The starting design is an antibody Fv, a heavy-chain variable domain (H:) paired with a light-chain variable domain (L:), set against a putative amidase. Structures and outcomes here are all computed, not measured, so real experiments could disagree with them. Binder residues carry a chain prefix, target residues are called "target", and numbering runs sequentially along each chain.

Target sequence: MRPIRKIVIHCADTFHDMGVGADWVRNIHVNENGWRDIGYHYVITRDGEVEKGRDEAIAGAHVRGHNANSIGVCLIGGKARAFNGQHSNPANFTHKQWETLRNLVKQLLLEYPAAKVVGHCDLDSTKSCPSFDVVAWSKDL

Starting design: VH: QVQLVESGGGLVKPGGSLRLSCAASGFDLSNYEMTWIRQAPGQGLEWVSYIKYNGSKIYYADSVKGRFTISRDNAKNSLFLQMNSLRVEDTAVYYCARQGDYNAMYVWGQGTTVTVSS VL: DIQMTQSPSSLSASVGDRVTITCRASQSISIDLNWYQQKPGKAPKLLIYAADRLESGVPSRFSGSGSGTDFTLTISSLQPEDFATYYCQQGKDIKGITFGQGTRLEIK

Co-folded model of the target and the binder:
Amino acid sequence: MRPIRKIVIHCADTFHDMGVGADWVRNIHVNENGWRDIGYHYVITRDGEVEKGRDEAIAGAHVRGHNANSIGVCLIGGKARAFNGQHSNPANFTHKQWETLRNLVKQLLLEYPAAKVVGHCDLDSTKSCPSFDVVAWSKDL
Amino acid sequence: QVQLVESGGGLVKPGGSLRLSCAASGFDLSNYEMTWIRQAPGQGLEWVSYIKYNGSKIYYADSVKGRFTISRDNAKNSLFLQMNSLRVEDTAVYYCARQGDYNAMYVWGQGTTVTVSS
Amino acid sequence: DIQMTQSPSSLSASVGDRVTITCRASQSISIDLNWYQQKPGKAPKLLIYAADRLESGVPSRFSGSGSGTDFTLTISSLQPEDFATYYCQQGKDIKGITFGQGTRLEIK
């Protein structure tokens, strides 16, 4: 079993009315990006369902330099349309997604008690993903 | 502009069949859950059927289960409703709708009228 | 199935009035409650989703509130174009989406 030191939270950068999931993300990663498989281990849909991505035993492809020792969790959402045609990146996750994220991360921390919970942007300063302060959020788990 | 346009409605006798189509424009249908909703003359809204963005989950109202079949062709940006063994109580305006967050219907078509009469 | 009951079935009001329409679910639906407006001969239009979130392009005189089983739609100052039928819809149970029976709003 590979040593897990981080649980990394992402968003898919999708609008709130896009009810997509792991198969949609896998199609992009495999067929558009040319990857072997979806880069995330888990995807949380707008309805709060956990869908499996890449096998947890296999290193993901979700954050350069940190894939070997992390679990990637992706929330569907994180983009909004502005009236003027500009897009923004709010934490527009549903109440079901917040509940599911909390439960999944708590379960993963039981399995990987040495892991730290961080957002993609905590590991890559050029990113806003997942559009909220994951470290602060995780203190209330 | 985002638009849904239904077609295929008409007059049909009880026991007959119709196939409704819904053409989407201005957005990629493959990114969205889709739903059929109907409204009988002078009556409220009744949910009919749901299909997941990739077609992998389908649900029907009990009133149409076994008689209606929802399908999608994402390559043609189209949604369909095959209606078999039609009954007088299936008489309604049929709407296709784009379903999103909280299972709300964010975009509606104009509707197509189905009349089942002897 | 989750039953949705609207009150009143119809009402008449004057331009400028504050109007409240209620919707009750037969079991808790948390905040998974959506409101639609339908004008005669037209398709419904989404007004409010998730109990209190105003859809884009909907006038700010519309508002929603509630959680659990009891929900309200409020029009703070009724306008002539608000003559319509209003429907609530639960989004909790995707296997059996249900609408309220509707509330017909007439303008005096």

In the model, the antibody sits on a patch of target loops (residues 16–21, 46–47 and 93–94) with short helical stretches (22–24 and 95–96) and two strand residues, Glu49 and Glu51. The heavy chain covers most of it. CDR-H1 and CDR-H2 lie over target Met18 to Trp24, where H:Tyr53 rests against Val20 and Trp24, while H:Lys52 and H:Lys57 form salt bridges with Glu51 and Glu49. CDR-H3 pairs H:Arg98 with target Asp17 and H:Asp101 with target Arg46, and lays H:Tyr102 against target Thr94 and His95. The light chain adds contacts around target His95 and Lys96, mostly from CDR-L1. Each mutant below is built on the best design so far, which at first is this one.

## L:I31T

What happens when the edit L:I31T puts a polar side chain of similar bulk into CDR-L1?

Predicted affinity holds roughly level, so the edit is not carried forward. L:Ile31 packs against target His95, whereas L:Thr31 only grazes it. The lost contact seems to matter little in the model, perhaps because this nonpolar contact is a small one.

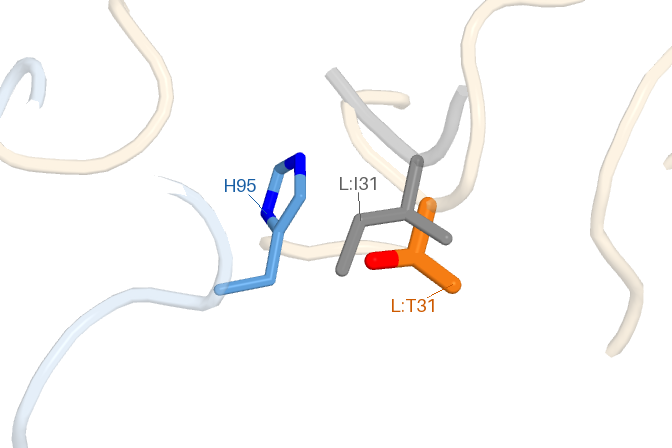
Close-up of L:I31T beside target His95, with the old side chain in gray, the new one in orange and the target in blue. Throughout, dashed lines are the polar contacts of just the one model drawn; only those that persist from model to model count as bonds in the text.

## H:Y53Q

In CDR-H2, how does the edit H:Y53Q, an aromatic ring exchanged for a flexible amide, affect the design?

The mutant underperforms in silico by a wide margin, and H:Tyr53 stays. That tyrosine packs on target Val20 and Trp24, and its side chain hydrogen-bonds to the backbone of Gly21 and Trp24. The model finds no trustworthy placement for H:Gln53. Glutamine is polar but has no ring, which probably suits the nonpolar surface of Val20 and Trp24 poorly.

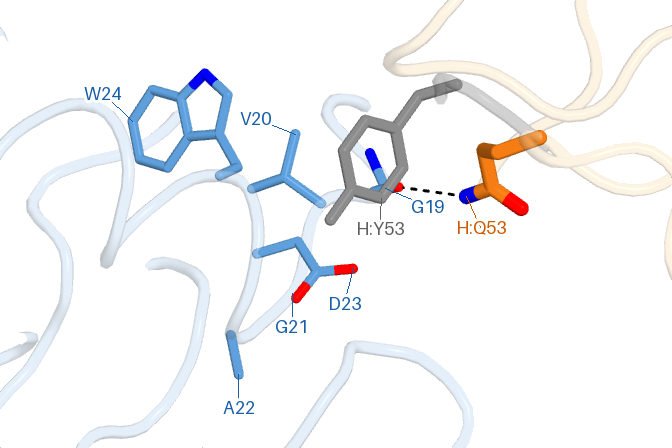
Close-up of H:Y53Q with target residues Gly19 to Trp24.

## H:Y53L

Would a greasy side chain do at the same position, as in the edit H:Y53L?

The modelled interaction gets much weaker, and the best design so far is unchanged. Leucine is nonpolar, yet its position cannot be read reliably from the model. Unlike tyrosine, it has neither a ring to lay on target Trp24 nor a hydroxyl for hydrogen bonds, a likely reason for the drop.

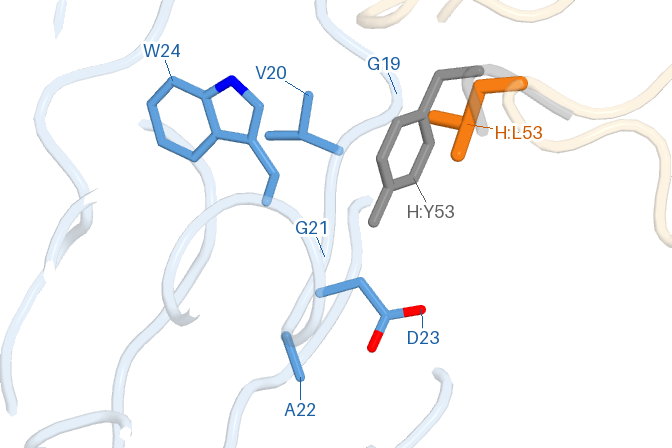
Close-up of H:Y53L with target residues Gly19 to Trp24.

## L:I94L

What does the edit L:I94L, a swap between two nonpolar side chains of equal size in CDR-L3, do?

Predicted affinity decreases, and isoleucine is kept. Before and after, residue 94 makes only marginal contact with target Asp47. The contacts therefore offer no explanation for the loss.

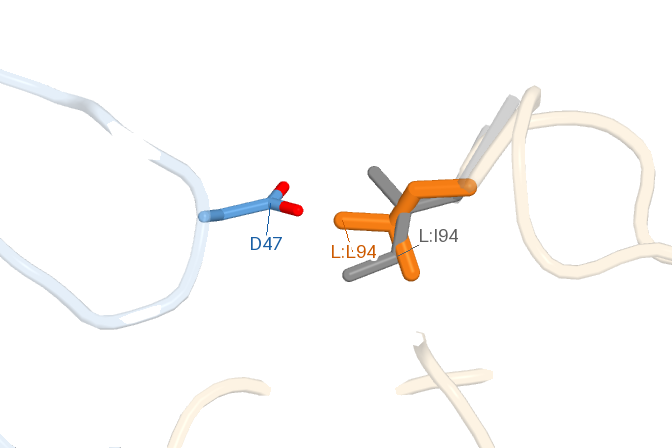
Close-up of L:I94L near target Asp47.

## H:Q99F with H:D101Q

Two edits come together in CDR-H3: H:Q99F adds a ring, and H:D101Q removes a negative charge. Where does the pair leave the design?

It underperforms the best design so far in silico, and neither edit is kept. H:Gln99 brushes target Asp17, and H:Phe99 brushes Asp17 and Arg46. H:Asp101 forms a salt bridge with Arg46 and packs on His16. H:Gln101 gives up the salt bridge but packs on His16 and Thr94, shares a backbone-to-backbone hydrogen bond with His16, and bonds through its side chain to the backbone of Asn92. Losing the charge pair may outweigh those gains, though the two edits cannot be separated.

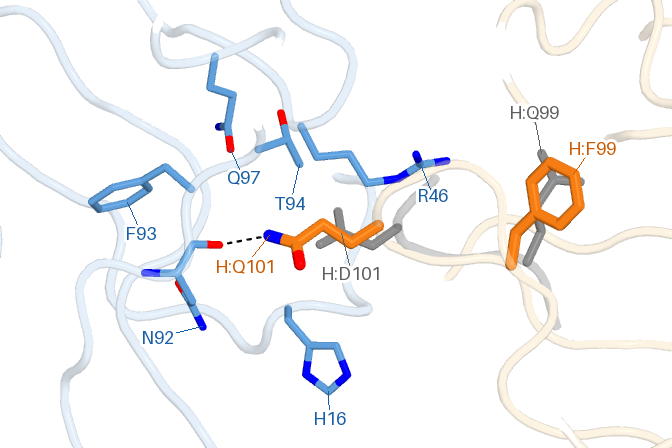
Close-up of H:Q99F and H:D101Q with target His16, Arg46, Asn92, Phe93, Thr94 and Gln97.

## H:Y53R with H:Y102I

What if both tyrosines go at once, through H:Y53R in CDR-H2 and H:Y102I in CDR-H3?

Predicted affinity decreases sharply, and both tyrosines remain. H:Tyr53 sits on target Val20 and Trp24; H:Tyr102 packs on Thr94 and His95, with a side-chain hydrogen bond to the backbone of His95. Neither replacement gets a dependable position in the model. Two aromatic contacts disappear together, which plausibly costs a lot, but this mutant cannot say how much each edit contributes.

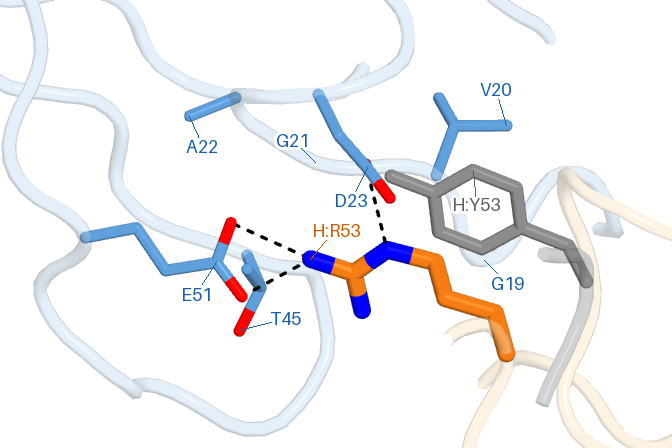
Close-up of H:Y53R with target Gly19 to Asp23, Thr45 and Glu51.

## H:R98S

How does the design respond when the edit H:R98S takes a long, positively charged side chain out of CDR-H3?

The modelled interaction gets weaker, so arginine is retained. H:Arg98 forms a salt bridge with target Asp17 while lying near the like-charged Arg81. H:Ser98 has no lasting contact with the target. New contacts appear elsewhere, from H:Asp101 to Thr94 and from L:Glu55 to His16, without making up the difference. Serine is short and uncharged, so it probably cannot replace the attraction to Asp17.

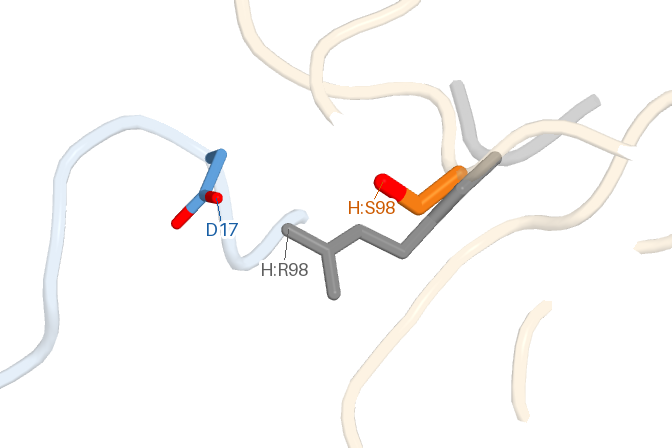
Close-up of H:R98S facing target Asp17.

## H:N31Y with L:D32Y

Now a tyrosine enters each chain: H:N31Y in CDR-H1 and L:D32Y in CDR-L1. What is the combined effect?

Predicted affinity increases by a large step, and this mutant becomes the best design so far, carrying both edits. H:Asn31 packs on target Met18 and hydrogen-bonds to Trp24. H:Tyr31 packs on Met18, Val20 and Trp24, and gains a backbone-to-backbone hydrogen bond with Gly19. L:Asp32 has a salt bridge with Lys96; L:Tyr32 trades it for packing on Lys96 and a side-chain hydrogen bond to that residue's backbone. Extra aromatic surface over nonpolar target side chains is a plausible source of the gain, but the credit cannot be divided between the edits.

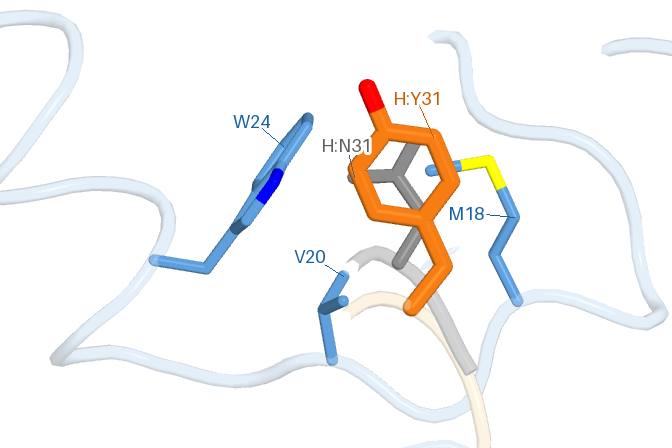
Close-up of H:N31Y with target Met18, Val20 and Trp24.

## L:I31T with L:Y32E

In CDR-L1 of this new best design, what follows from L:I31T together with L:Y32E?

The mutant falls far behind in silico, and both edits are dropped. L:Ile31 packs on target His95, and L:Tyr32 packs on Lys96 and bonds to its backbone. The model places neither replacement with confidence. L:I31T alone made little difference in the starting design, so the loss of the tyrosine ring is the likelier cause, though that comparison comes from a different background.

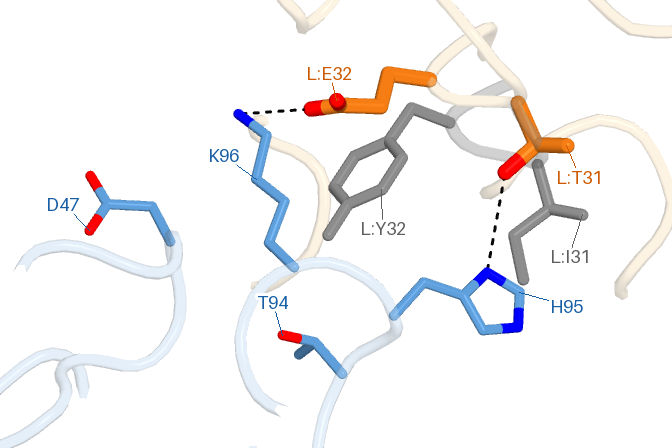
Close-up of L:I31T and L:Y32E with target Asp47, Thr94, His95 and Lys96.

## L:I31V

What does trimming the same side chain slightly, with the edit L:I31V, do?

The mutant outperforms the best design so far in silico and takes its place. L:Val31 still packs on target His95, as L:Ile31 does, and H:Tyr102 now packs on His95 too. A smaller side chain that stays nonpolar may share the space around His95 better.

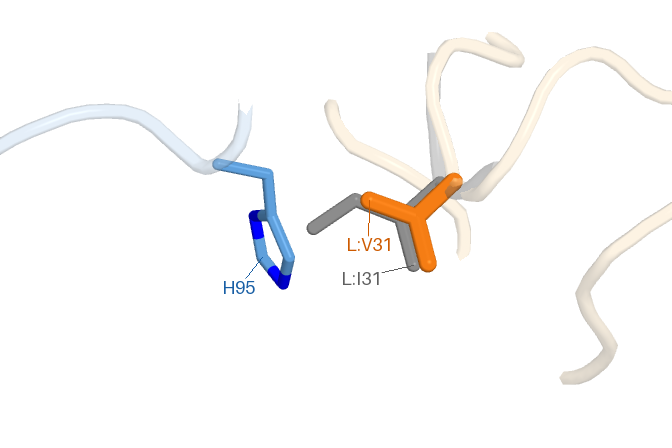
Close-up of L:I31V against target His95.

## L:V31K with L:K92P

Suppose a positive charge is added in CDR-L1 by L:V31K and another is removed from CDR-L3 by L:K92P. How does the mutant fare?

The modelled interaction gets far weaker, and valine and lysine both stay. L:Lys31 still packs on target His95. L:Pro92 keeps the backbone hydrogen bond to Lys96 but loses the packing on it. Farther away, H:Lys52 loses its salt bridge with Glu49, and H:Tyr53 exchanges its bond to the Trp24 backbone for contacts with Asp23. A charged side chain may suit the spot beside His95 less well than a nonpolar one, but the pair leaves the cause open.

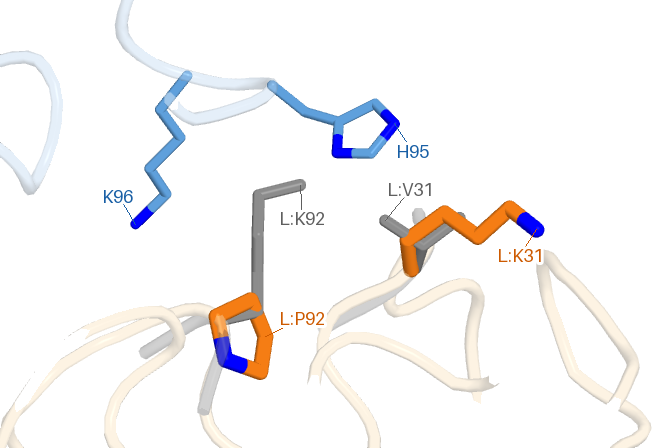
Close-up of L:V31K and L:K92P with target His95 and Lys96.

## H:Y53V with H:N54E

Back in CDR-H2, what do H:Y53V and H:N54E do as neighbors?

Predicted affinity decreases severely, and neither edit is adopted. H:Tyr53 packs on target Val20, Gly21 and Trp24 and bonds to the backbone of Gly21 and Trp24; H:Val53 merely brushes Gly19. H:Asn54 touches Asp23 lightly, and H:Glu54 has no stable contact. Valine is probably too small to replace the tyrosine's contacts, although H:N54E may also contribute.

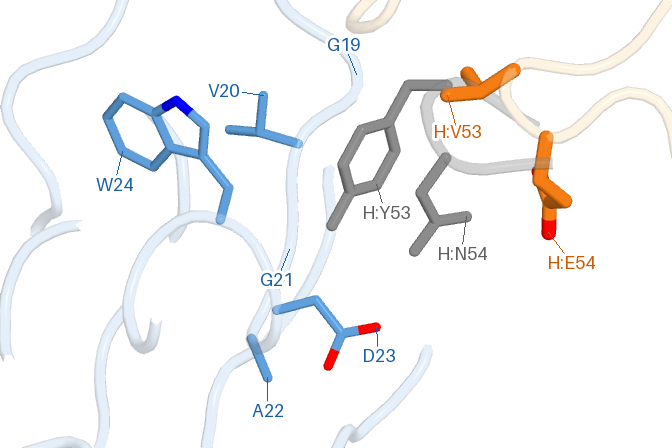
Close-up of H:Y53V and H:N54E with target residues Gly19 to Trp24.

## H:E33R

What comes of reversing a charge in CDR-H1 with the edit H:E33R?

Predicted affinity increases, and H:Arg33 joins the best design so far. Its direct contacts are thin: H:Glu33 skims target Gly19, and H:Arg33 skims Gly19 and Asp47. Elsewhere, H:Tyr32 gains a hydrogen bond to Asp17, H:Asn54 one to Asp23, and H:Asp101 packs on Thr94. A positive charge near acidic Asp47 should be more welcome than a negative one, which may be part of the reason.

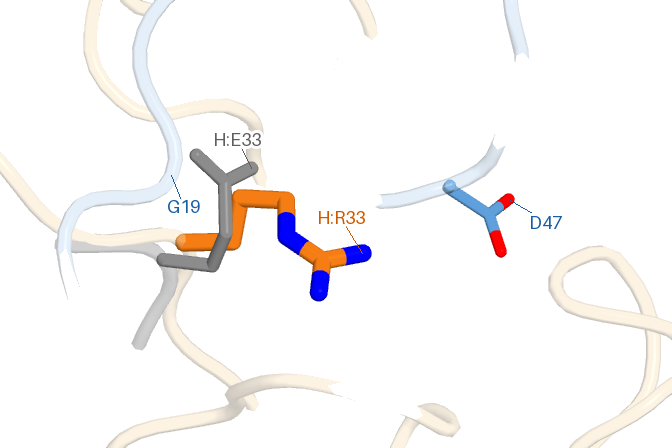
Close-up of H:E33R with target Gly19 and Asp47.

## H:Y102H with L:Y32D

Can H:Y102H, joined by L:Y32D, which restores the starting aspartate, match the best design so far?

It underperforms in silico by a large margin, and both tyrosines are kept. H:Tyr102 packs on target Thr94 and His95 and hydrogen-bonds to the side chain and backbone of His95; H:His102 hardly meets His95. L:Asp32 regains the salt bridge with Lys96 and contacts His95, yet the total still falls. The smaller histidine ring probably cannot cover what tyrosine does, though the two edits are not separated here.

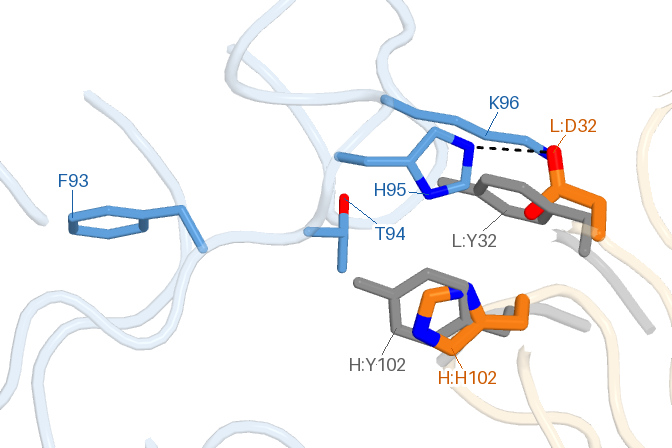
Close-up of H:Y102H and L:Y32D with target Phe93, Thr94, His95 and Lys96.

## H:Y102I

And if H:Y102I is made alone?

Predicted affinity drops heavily, and the tyrosine stays. The model gives H:Ile102 no reliable position. Isoleucine is nonpolar but cannot form the side-chain hydrogen bonds that H:Tyr102 makes to His95, which likely accounts for some of the loss.

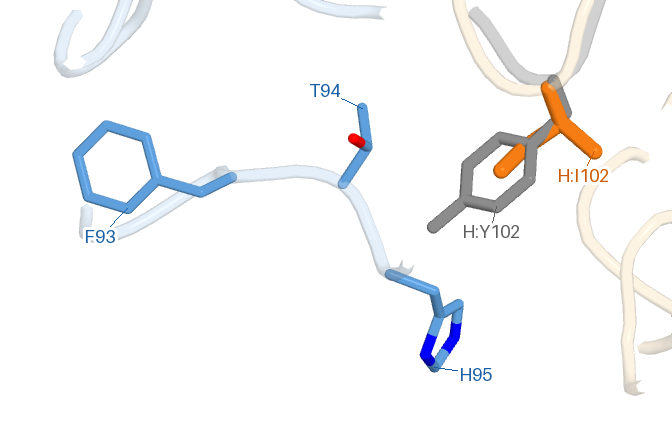
Close-up of H:Y102I with target Phe93, Thr94 and His95.

## H:Y53L, on the current best design

Does H:Y53L behave differently now that the surrounding residues have changed?

No: the modelled interaction again becomes much weaker, and the edit is rejected. This time H:Leu53 has a readable position, packing on target Gly19 and Val20. It lacks the tyrosine's packing on Gly21 and Trp24 and both hydrogen bonds to their backbone, and L:Tyr32 loses its packing on His95. Leucine's missing ring and hydroxyl again offer the simplest explanation.

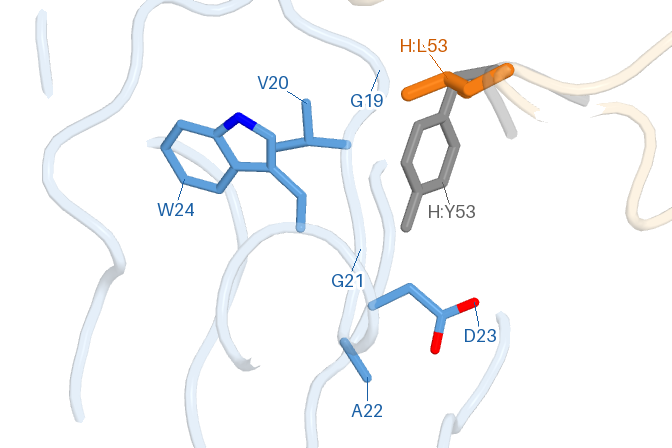
Close-up of H:Y53L with target residues Gly19 to Trp24.

## H:Y32N

Next door to H:Tyr31, what does the edit H:Y32N change?

Almost nothing: predicted affinity stays about the same, and the best design so far keeps its tyrosine. H:Tyr32 packs on target Asp17 and hydrogen-bonds to it, while H:Asn32 scarcely touches it. Those contacts appear to add little in the model, possibly because H:Arg98 already pairs with Asp17.

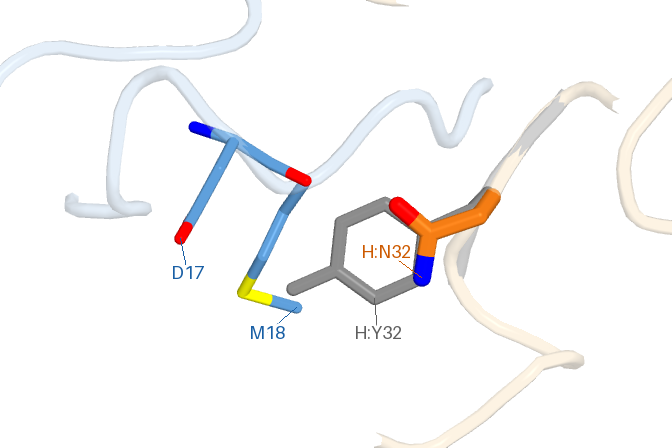
Close-up of H:Y32N with target Asp17 and Met18.

## The overall best design

The best design overall is the H:E33R mutant, which carries H:N31Y, H:E33R, L:I31V and L:D32Y. Its predicted affinity is far higher than that of the starting design, and its interface is modelled with confidence.

Final design: VH: QVQLVESGGGLVKPGGSLRLSCAASGFDLSYYRMTWIRQAPGQGLEWVSYIKYNGSKIYYADSVKGRFTISRDNAKNSLFLQMNSLRVEDTAVYYCARQGDYNAMYVWGQGTTVTVSS VL: DIQMTQSPSSLSASVGDRVTITCRASQSISVYLNWYQQKPGKAPKLLIYAADRLESGVPSRFSGSGSGTDFTLTISSLQPEDFATYYCQQGKDIKGITFGQGTRLEIK

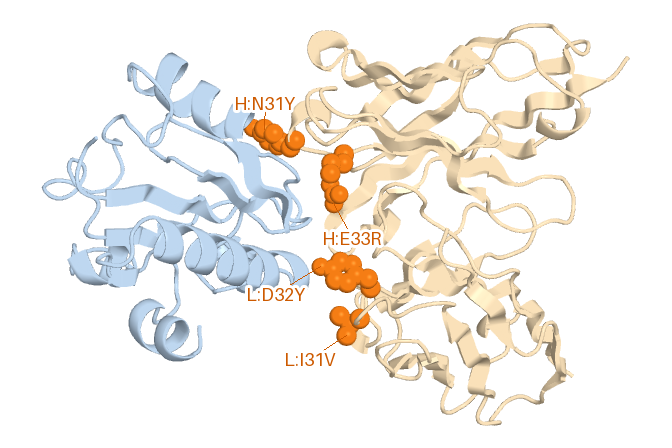
The whole final complex, with the target in pale blue, the binder in pale orange and the side chains that differ from the start as orange spheres.

## What this target wants from a binder

The predictions favor aromatic side chains at a few key points. H:53 is the clearest: tyrosine covers target Val20, Gly21 and Trp24 and bonds to their backbone, and every replacement tried there scores far worse in silico, with leucine and glutamine tested alone. H:102 also needs tyrosine, against Thr94 and His95; isoleucine fails alone, and histidine fails alongside a second edit. Tyrosines at H:31 and L:32 arrive together with a large predicted gain, so their separate shares are unknown.

Charge should complement the target. A positive H:98 facing Asp17 is supported by a single edit, and arginine is preferred to glutamate at H:33, near Asp47. Keeping H:Asp101 opposite Arg46 looks sensible, but its replacement was tested only with another edit. H:Lys52, which reaches Glu49 and Glu51 in the final model, was never varied.

At L:31, a small nonpolar side chain beside His95 is favored: valine beats isoleucine, while threonine roughly equals isoleucine in the starting design. H:32 tolerates asparagine. L:94 prefers isoleucine to leucine for reasons the contacts do not show.

What to avoid, then, is removing the tyrosines at H:53 and H:102, or giving up the positive charge at H:98. New contacts elsewhere did not offset those losses in the predictions.